Side-chain changes in a minibinder against a Zymobacter STAS domain protein

The target is an anti-sigma-factor antagonist (STAS) domain protein from Zymobacter.

Target sequence: MNAQATMEQGRVTMDAGRQVLSLQGPVSFDTAALLADEGCRLLKQVAPETAVSIDARGVQHSSSATLTVVLEWWRALNARQLRLKDVLLPEQMRPLVALSGLNRILPER

Starting binder sequence: MLSEEERRLRELRRRLDKNKSNFKDVLDFILAYIERSEESEEEKRERKRRVLRVMMMLVDAFEEEVKNPVAKEVLKEMREFVEEKEREV

Every structure and binding effect described here is predicted by computation rather than measured.

1. Arg15→Gln alters a residue in the binder's first helix that hydrogen-bonds to the backbone of target Asp30 and rests against Leu34. Predicted affinity falls, so the starting design remains the parent, the best design so far. Glutamine only grazes this patch, probably lacking the reach of arginine.

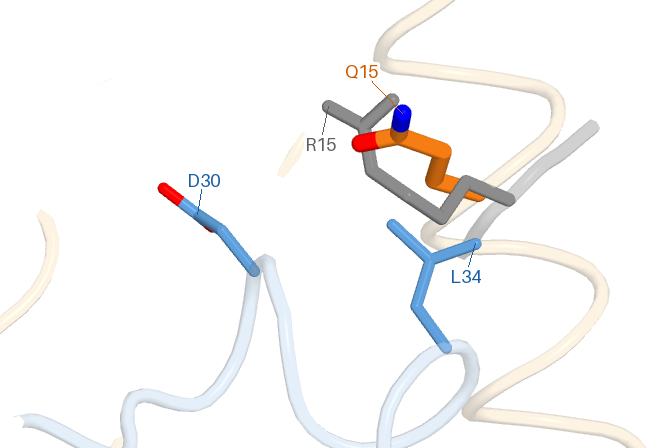
Arg15→Gln, with the old side chain in gray, the new one in orange and target Asp30 and Leu34 in blue. Only one of the repeated predictions is pictured each time, with dashes for its possible hydrogen bonds; some don't hold up in repeat predictions, and the text doesn't count them.

2. In helix 2, Arg50→Leu replaces a residue that hydrogen-bonds to the target backbone at Ala98 and Leu99 and touches Ser100. Predicted binding is essentially unchanged, and the parent stays. Leucine makes little contact, which suggests that these hydrogen bonds contribute little net benefit.

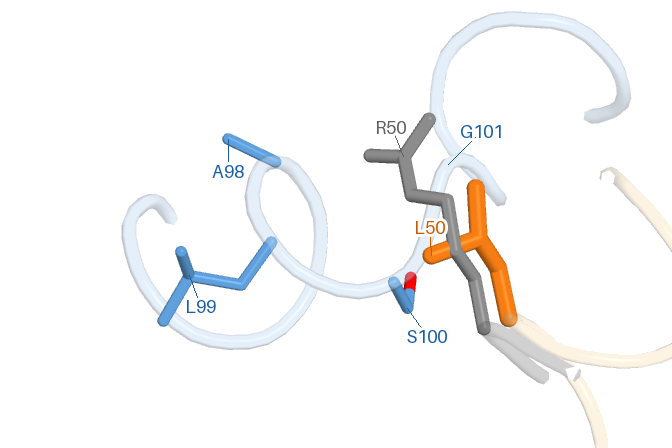
Arg50→Leu beside target Ala98, Leu99, Ser100 and Gly101.

3. Ala71→Ser adds a hydroxyl to a helix 3 residue at the fringe of target Phe29. The variant is about level in the prediction and is set aside. Serine remains just as peripheral, which may explain the tolerance.

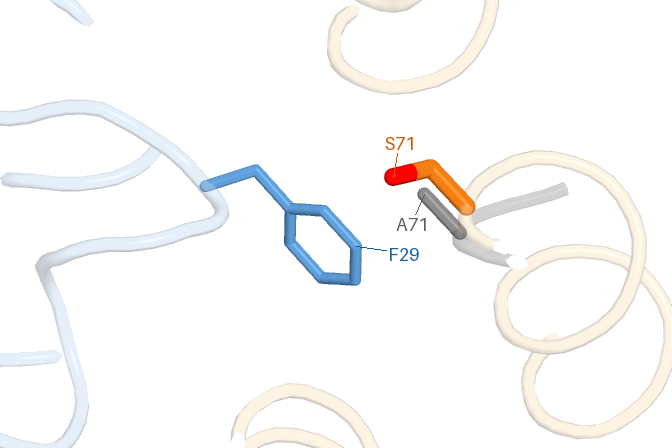
Ala71→Ser near target Phe29.

4. Asp25→Arg reverses the charge of a helix 1 residue that forms a salt bridge with target Arg75. Predicted affinity hardly moves, and aspartate stays. The arginine pairs with target Glu72 but lies close to Arg75, so attraction and repulsion may cancel.

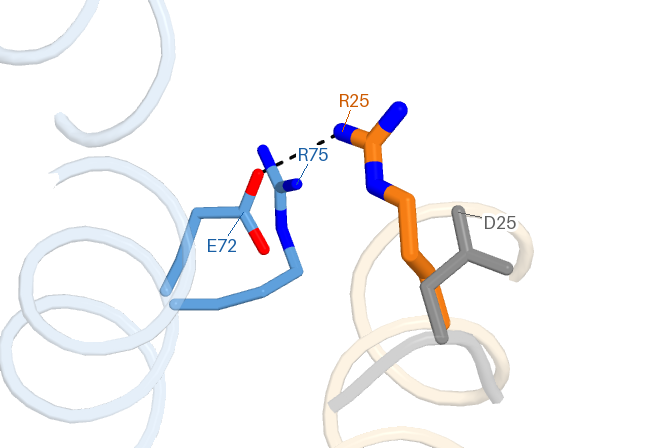
Asp25→Arg with target Glu72 and Arg75.

5. Asp25→Gly + Phe62→Met changes that same aspartate and a helix 2 ring lying against target Phe29, Ser64, Ala65 and Thr68. Predicted binding is improved, and the variant becomes the parent. Glycine gives up the salt bridge, methionine keeps the ring's partners, and binder Val74 now reaches target Phe29. A flexible side chain may fit this site more easily, but neither change is tested alone.

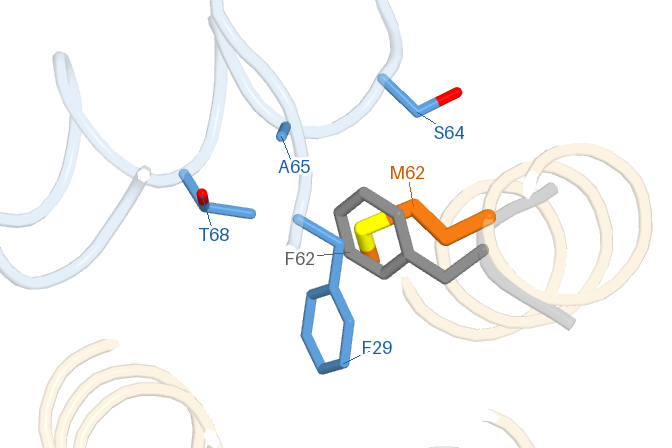
Phe62→Met among target Phe29, Ser64, Ala65 and Thr68.

6. Arg15→Met returns to the helix 1 arginine that meets target Asp30 and Leu34. The variant is expected to bind about as well as the parent and is not kept. Methionine loses the hydrogen bond but, unlike glutamine, stays against Leu34, suggesting that nonpolar contact matters more here.

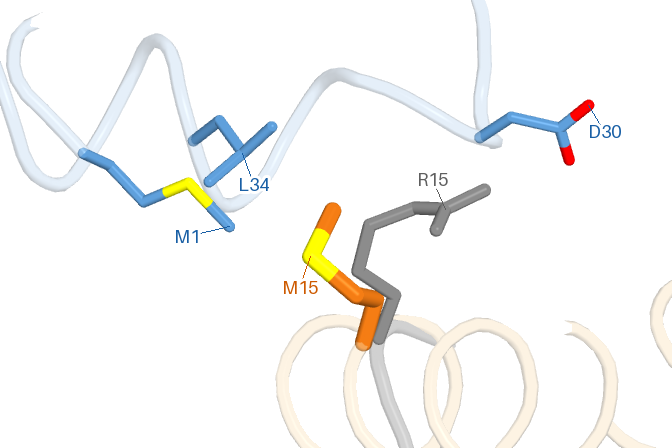
Arg15→Met with target Met1, Asp30 and Leu34.

7. Arg53→Met affects a helix 2 residue with no persistent target contact. Predicted affinity rises, and the change is carried forward. Methionine settles against target Leu99, probably extending the hydrophobic cover supplied by binder Val54 and Met57.

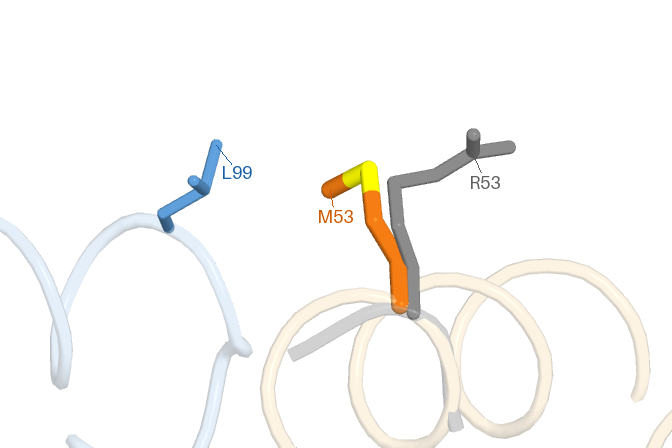
Arg53→Met beside target Leu99.

8. Asn22→Tyr + Gly25→Glu enlarges two helix 1 residues, the first touching target Glu72 and the second skimming Arg75. The variant is a far poorer predicted binder and is discarded. Tyrosine spreads across target Ala33, Ala36, Asp37 and Glu72 and hydrogen-bonds to Asp37, while glutamate bridges to Arg75. Elsewhere, binder Glu65 loses a hydrogen bond to the backbone of target Ser64. The added contacts do not explain the drop, though the extra bulk may shift the binder.

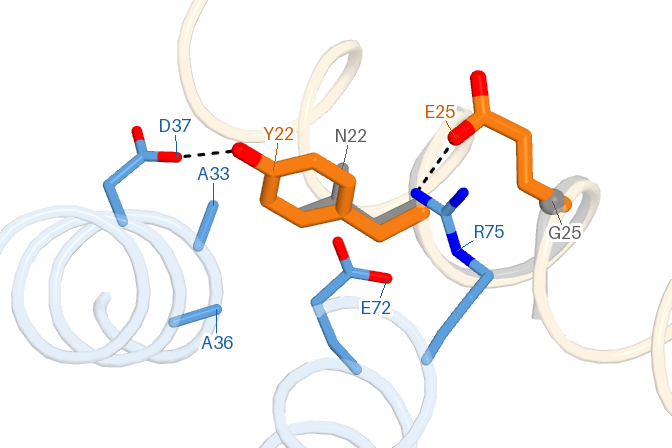
Asn22→Tyr + Gly25→Glu facing target Ala33, Ala36, Asp37, Glu72 and Arg75.

9. In Lys18→Glu + Leu58→Ile, the helix 1 lysine touches target Ala33 and forms a salt bridge with Asp37, while the helix 2 leucine contacts target Ser64, Leu67 and Leu96. Predicted binding is sharply reduced, and the parent stands. Isoleucine keeps the same partners, but glutamate puts negative charge beside Asp37, and binder Arg15 and Glu65 lose hydrogen bonds. Repulsion is a plausible cause, although a cost from isoleucine's branching cannot be excluded.

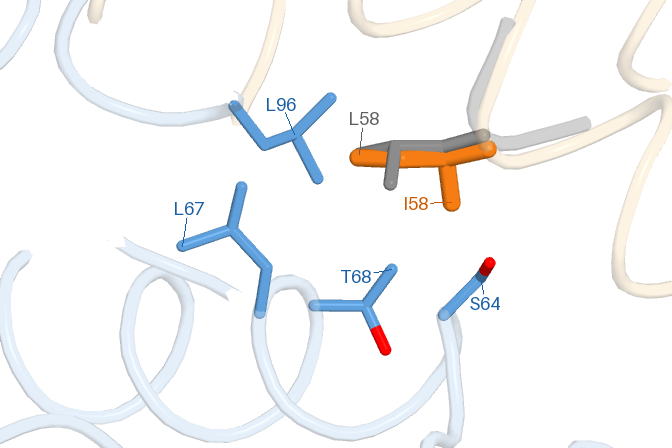
Leu58→Ile among target Ser64, Leu67, Thr68 and Leu96.

10. Leu75→Tyr puts an aromatic ring where a helix 3 leucine meets target Phe29. The variant comes out behind in the prediction and is dropped. Tyrosine finds no lasting contact, and binder Leu16 and Asn19 also lose their packing against that residue. Despite some gains elsewhere, the larger side chain seems to disturb this cluster.

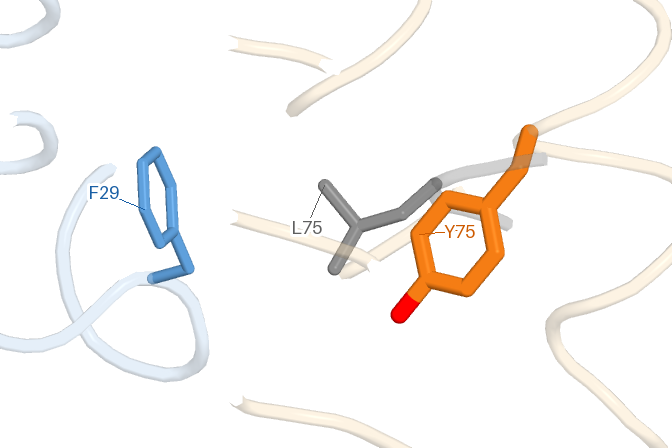
Leu75→Tyr near target Phe29.

11. Glu65→Tyr + Leu75→Phe replaces the same leucine and a helix 2 glutamate that hydrogen-bonds to the side chain and backbone of target Ser64. Predicted affinity falls, and neither change is kept. Tyrosine trades those bonds for contact with target Ser28 and Phe29, while the new phenylalanine makes no stable contact. Position 75 again appears unsuited to a ring, though the lost bonds may contribute.

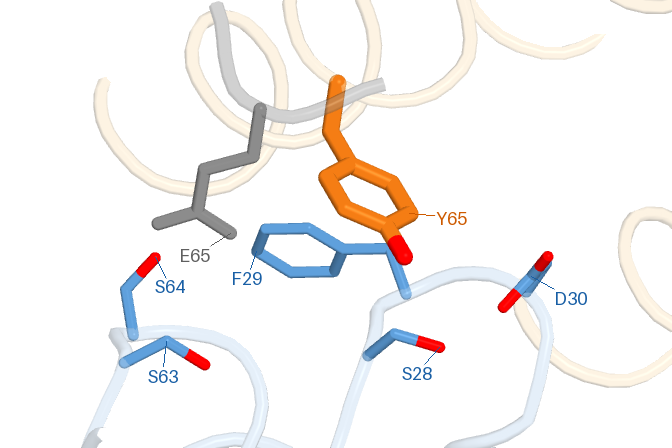
Glu65→Tyr with target Ser28, Phe29, Asp30, Ser63 and Ser64.

12. Asn19→Ala shortens a helix 1 residue that touches target Phe29 and Ala33 and hydrogen-bonds to their backbones. The variant is expected to be a stronger binder and becomes the parent. Alanine keeps the contact with target Phe29, and binder Leu12 now meets target Asp30. Alanine's preference for helices and the lower cost of burying a methyl group may outweigh the lost bonds.

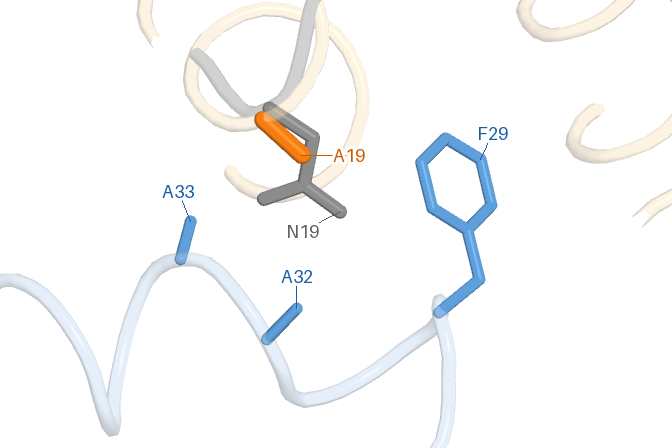
Asn19→Ala beside target Phe29, Ala32 and Ala33.

13. Tyr33→Leu + Ala71→Ser alters a helix 1 tyrosine lying against target Trp74 and Ile105, and the helix 3 alanine, now in contact with target Phe29. Predicted binding is about the same, so the parent is retained. Leucine holds only Trp74, while Ser71 and binder Asn68 gain hydrogen bonds to target Asp30. The effects may offset each other, or both may be small.

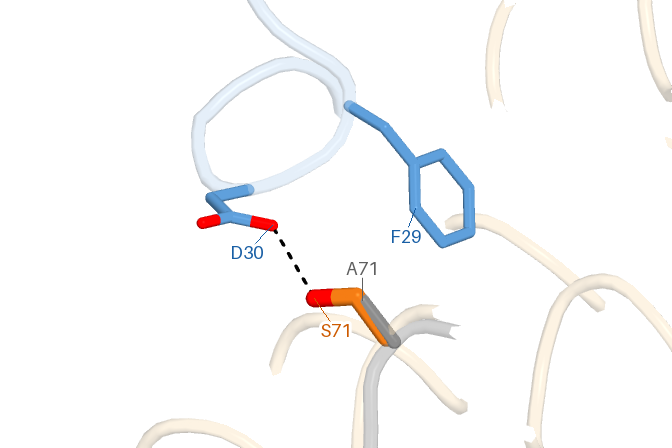
Ala71→Ser with target Phe29 and Asp30.

14. Asn22→Gln lengthens the helix 1 amide that touches target Glu72. Predicted affinity holds steady, and asparagine stays. Glutamine adds contact with target Ala33 and a hydrogen bond to Asp37, perhaps only repaying the cost of displacing water.

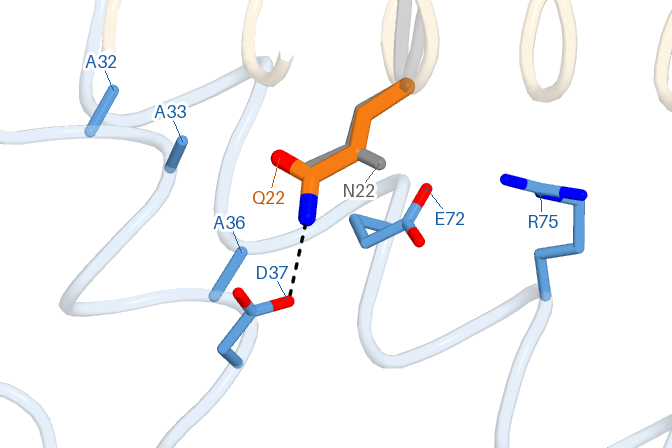
Asn22→Gln near target Ala33, Asp37 and Glu72.

15. Ala71→Ser is now made alone on the current parent, where the helix 3 alanine rests on target Phe29. The prediction shows no clear difference, and the change is left out. Serine keeps that contact, and both hydrogen bonds to target Asp30 reappear. Their apparently small value suggests that Tyr33→Leu also cost little in variant 13.

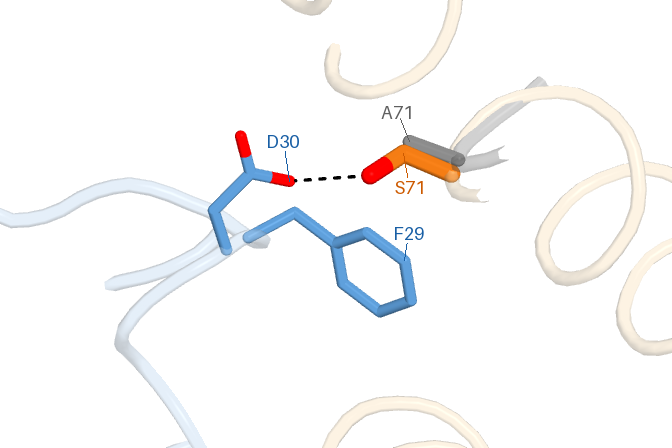
Ala71→Ser beside target Phe29 and Asp30.

16. Met57→Lys + Glu65→Ala changes two helix 2 residues: the methionine covers target Leu99, and the glutamate touches target Ser63 and hydrogen-bonds to Ser64. The variant comes out far behind in the prediction and is rejected. Lysine scarcely meets Leu99, and alanine has no lasting partner. Lost hydrophobic cover, lost hydrogen bonds or both could be responsible.

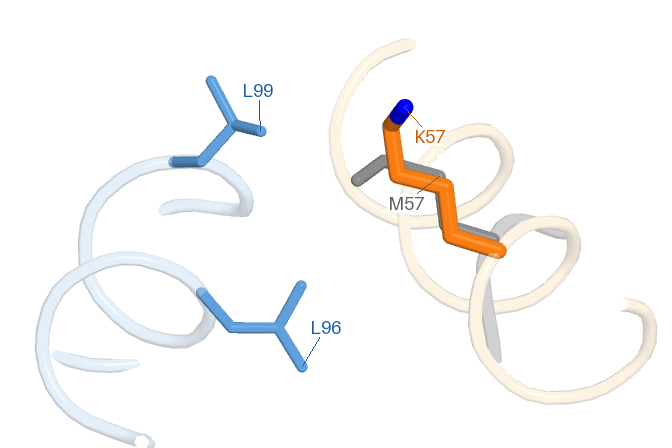
Met57→Lys near target Leu96 and Leu99.

17. Leu16→Ala + Arg47→Phe replaces a helix 1 leucine touching target Phe29 and a helix 2 arginine lying against the like-charged target Arg104. The variant is a better predicted binder, and both changes are kept. Alanine still meets target Phe29, while the new ring contacts target Gly101, Arg104 and Ile105. Binder Val51 also reaches target Leu102, and binder Asn68 hydrogen-bonds to target Asp30. Relief of repulsion and broader packing are plausible reasons, but the two changes cannot be credited separately.

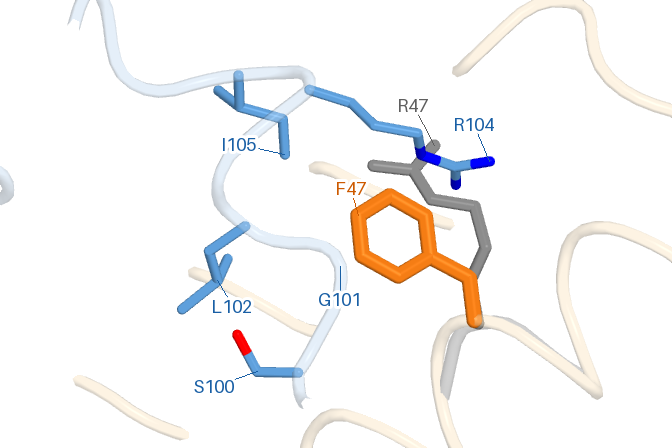
Arg47→Phe with target Ser100, Gly101, Leu102, Arg104 and Ile105.

The best design overall is variant 17, which carries Leu16→Ala + Asn19→Ala + Asp25→Gly + Arg47→Phe + Arg53→Met + Phe62→Met. It is a far better predicted binder than the starting design, and its interface is modelled with confidence.

Final binder sequence: MLSEEERRLRELRRRADKAKSNFKGVLDFILAYIERSEESEEEKREFKRRVLMVMMMLVDAMEEEVKNPVAKEVLKEMREFVEEKEREV

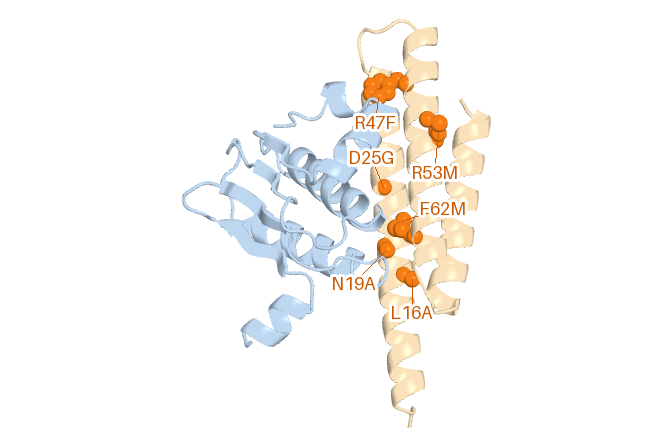
The final complex, with the target in pale blue, the binder in pale orange and side chains that differ from the start as orange spheres.

Against this target, the predictions favor well-fitted nonpolar side chains on three patches. Target Phe29 is surrounded by binder Ala16, Ala19, Met62, Val66, Ala71, Leu75 and Met78, with alanine preferred to asparagine at 19 and leucine to an aromatic ring at 75. The target stretch from Leu96 to Ile105 suits hydrophobic residues on helix 2, most clearly Met53, alongside Phe47, Val54 and Met57. The target helix bearing Leu67, Leu71 and Trp74 is covered by binder Val26, Phe29, Ile30, Tyr33 and Leu58, although the evidence there comes mainly from modelled contacts.

Among the polar positions, the predictions favor a long side chain at binder position 15 that can lie against target Leu34. Paired changes also suggest keeping binder Lys18 opposite target Asp37 and binder Glu65 beside target Ser64. With the same caution, they argue against negative charge at 18, lysine at 57, and tyrosine at 22 combined with glutamate at 25. Extra hydrogen bonds from positions 22 and 71 bring no predicted gain, so a new polar contact alone is a poor reason to keep a change.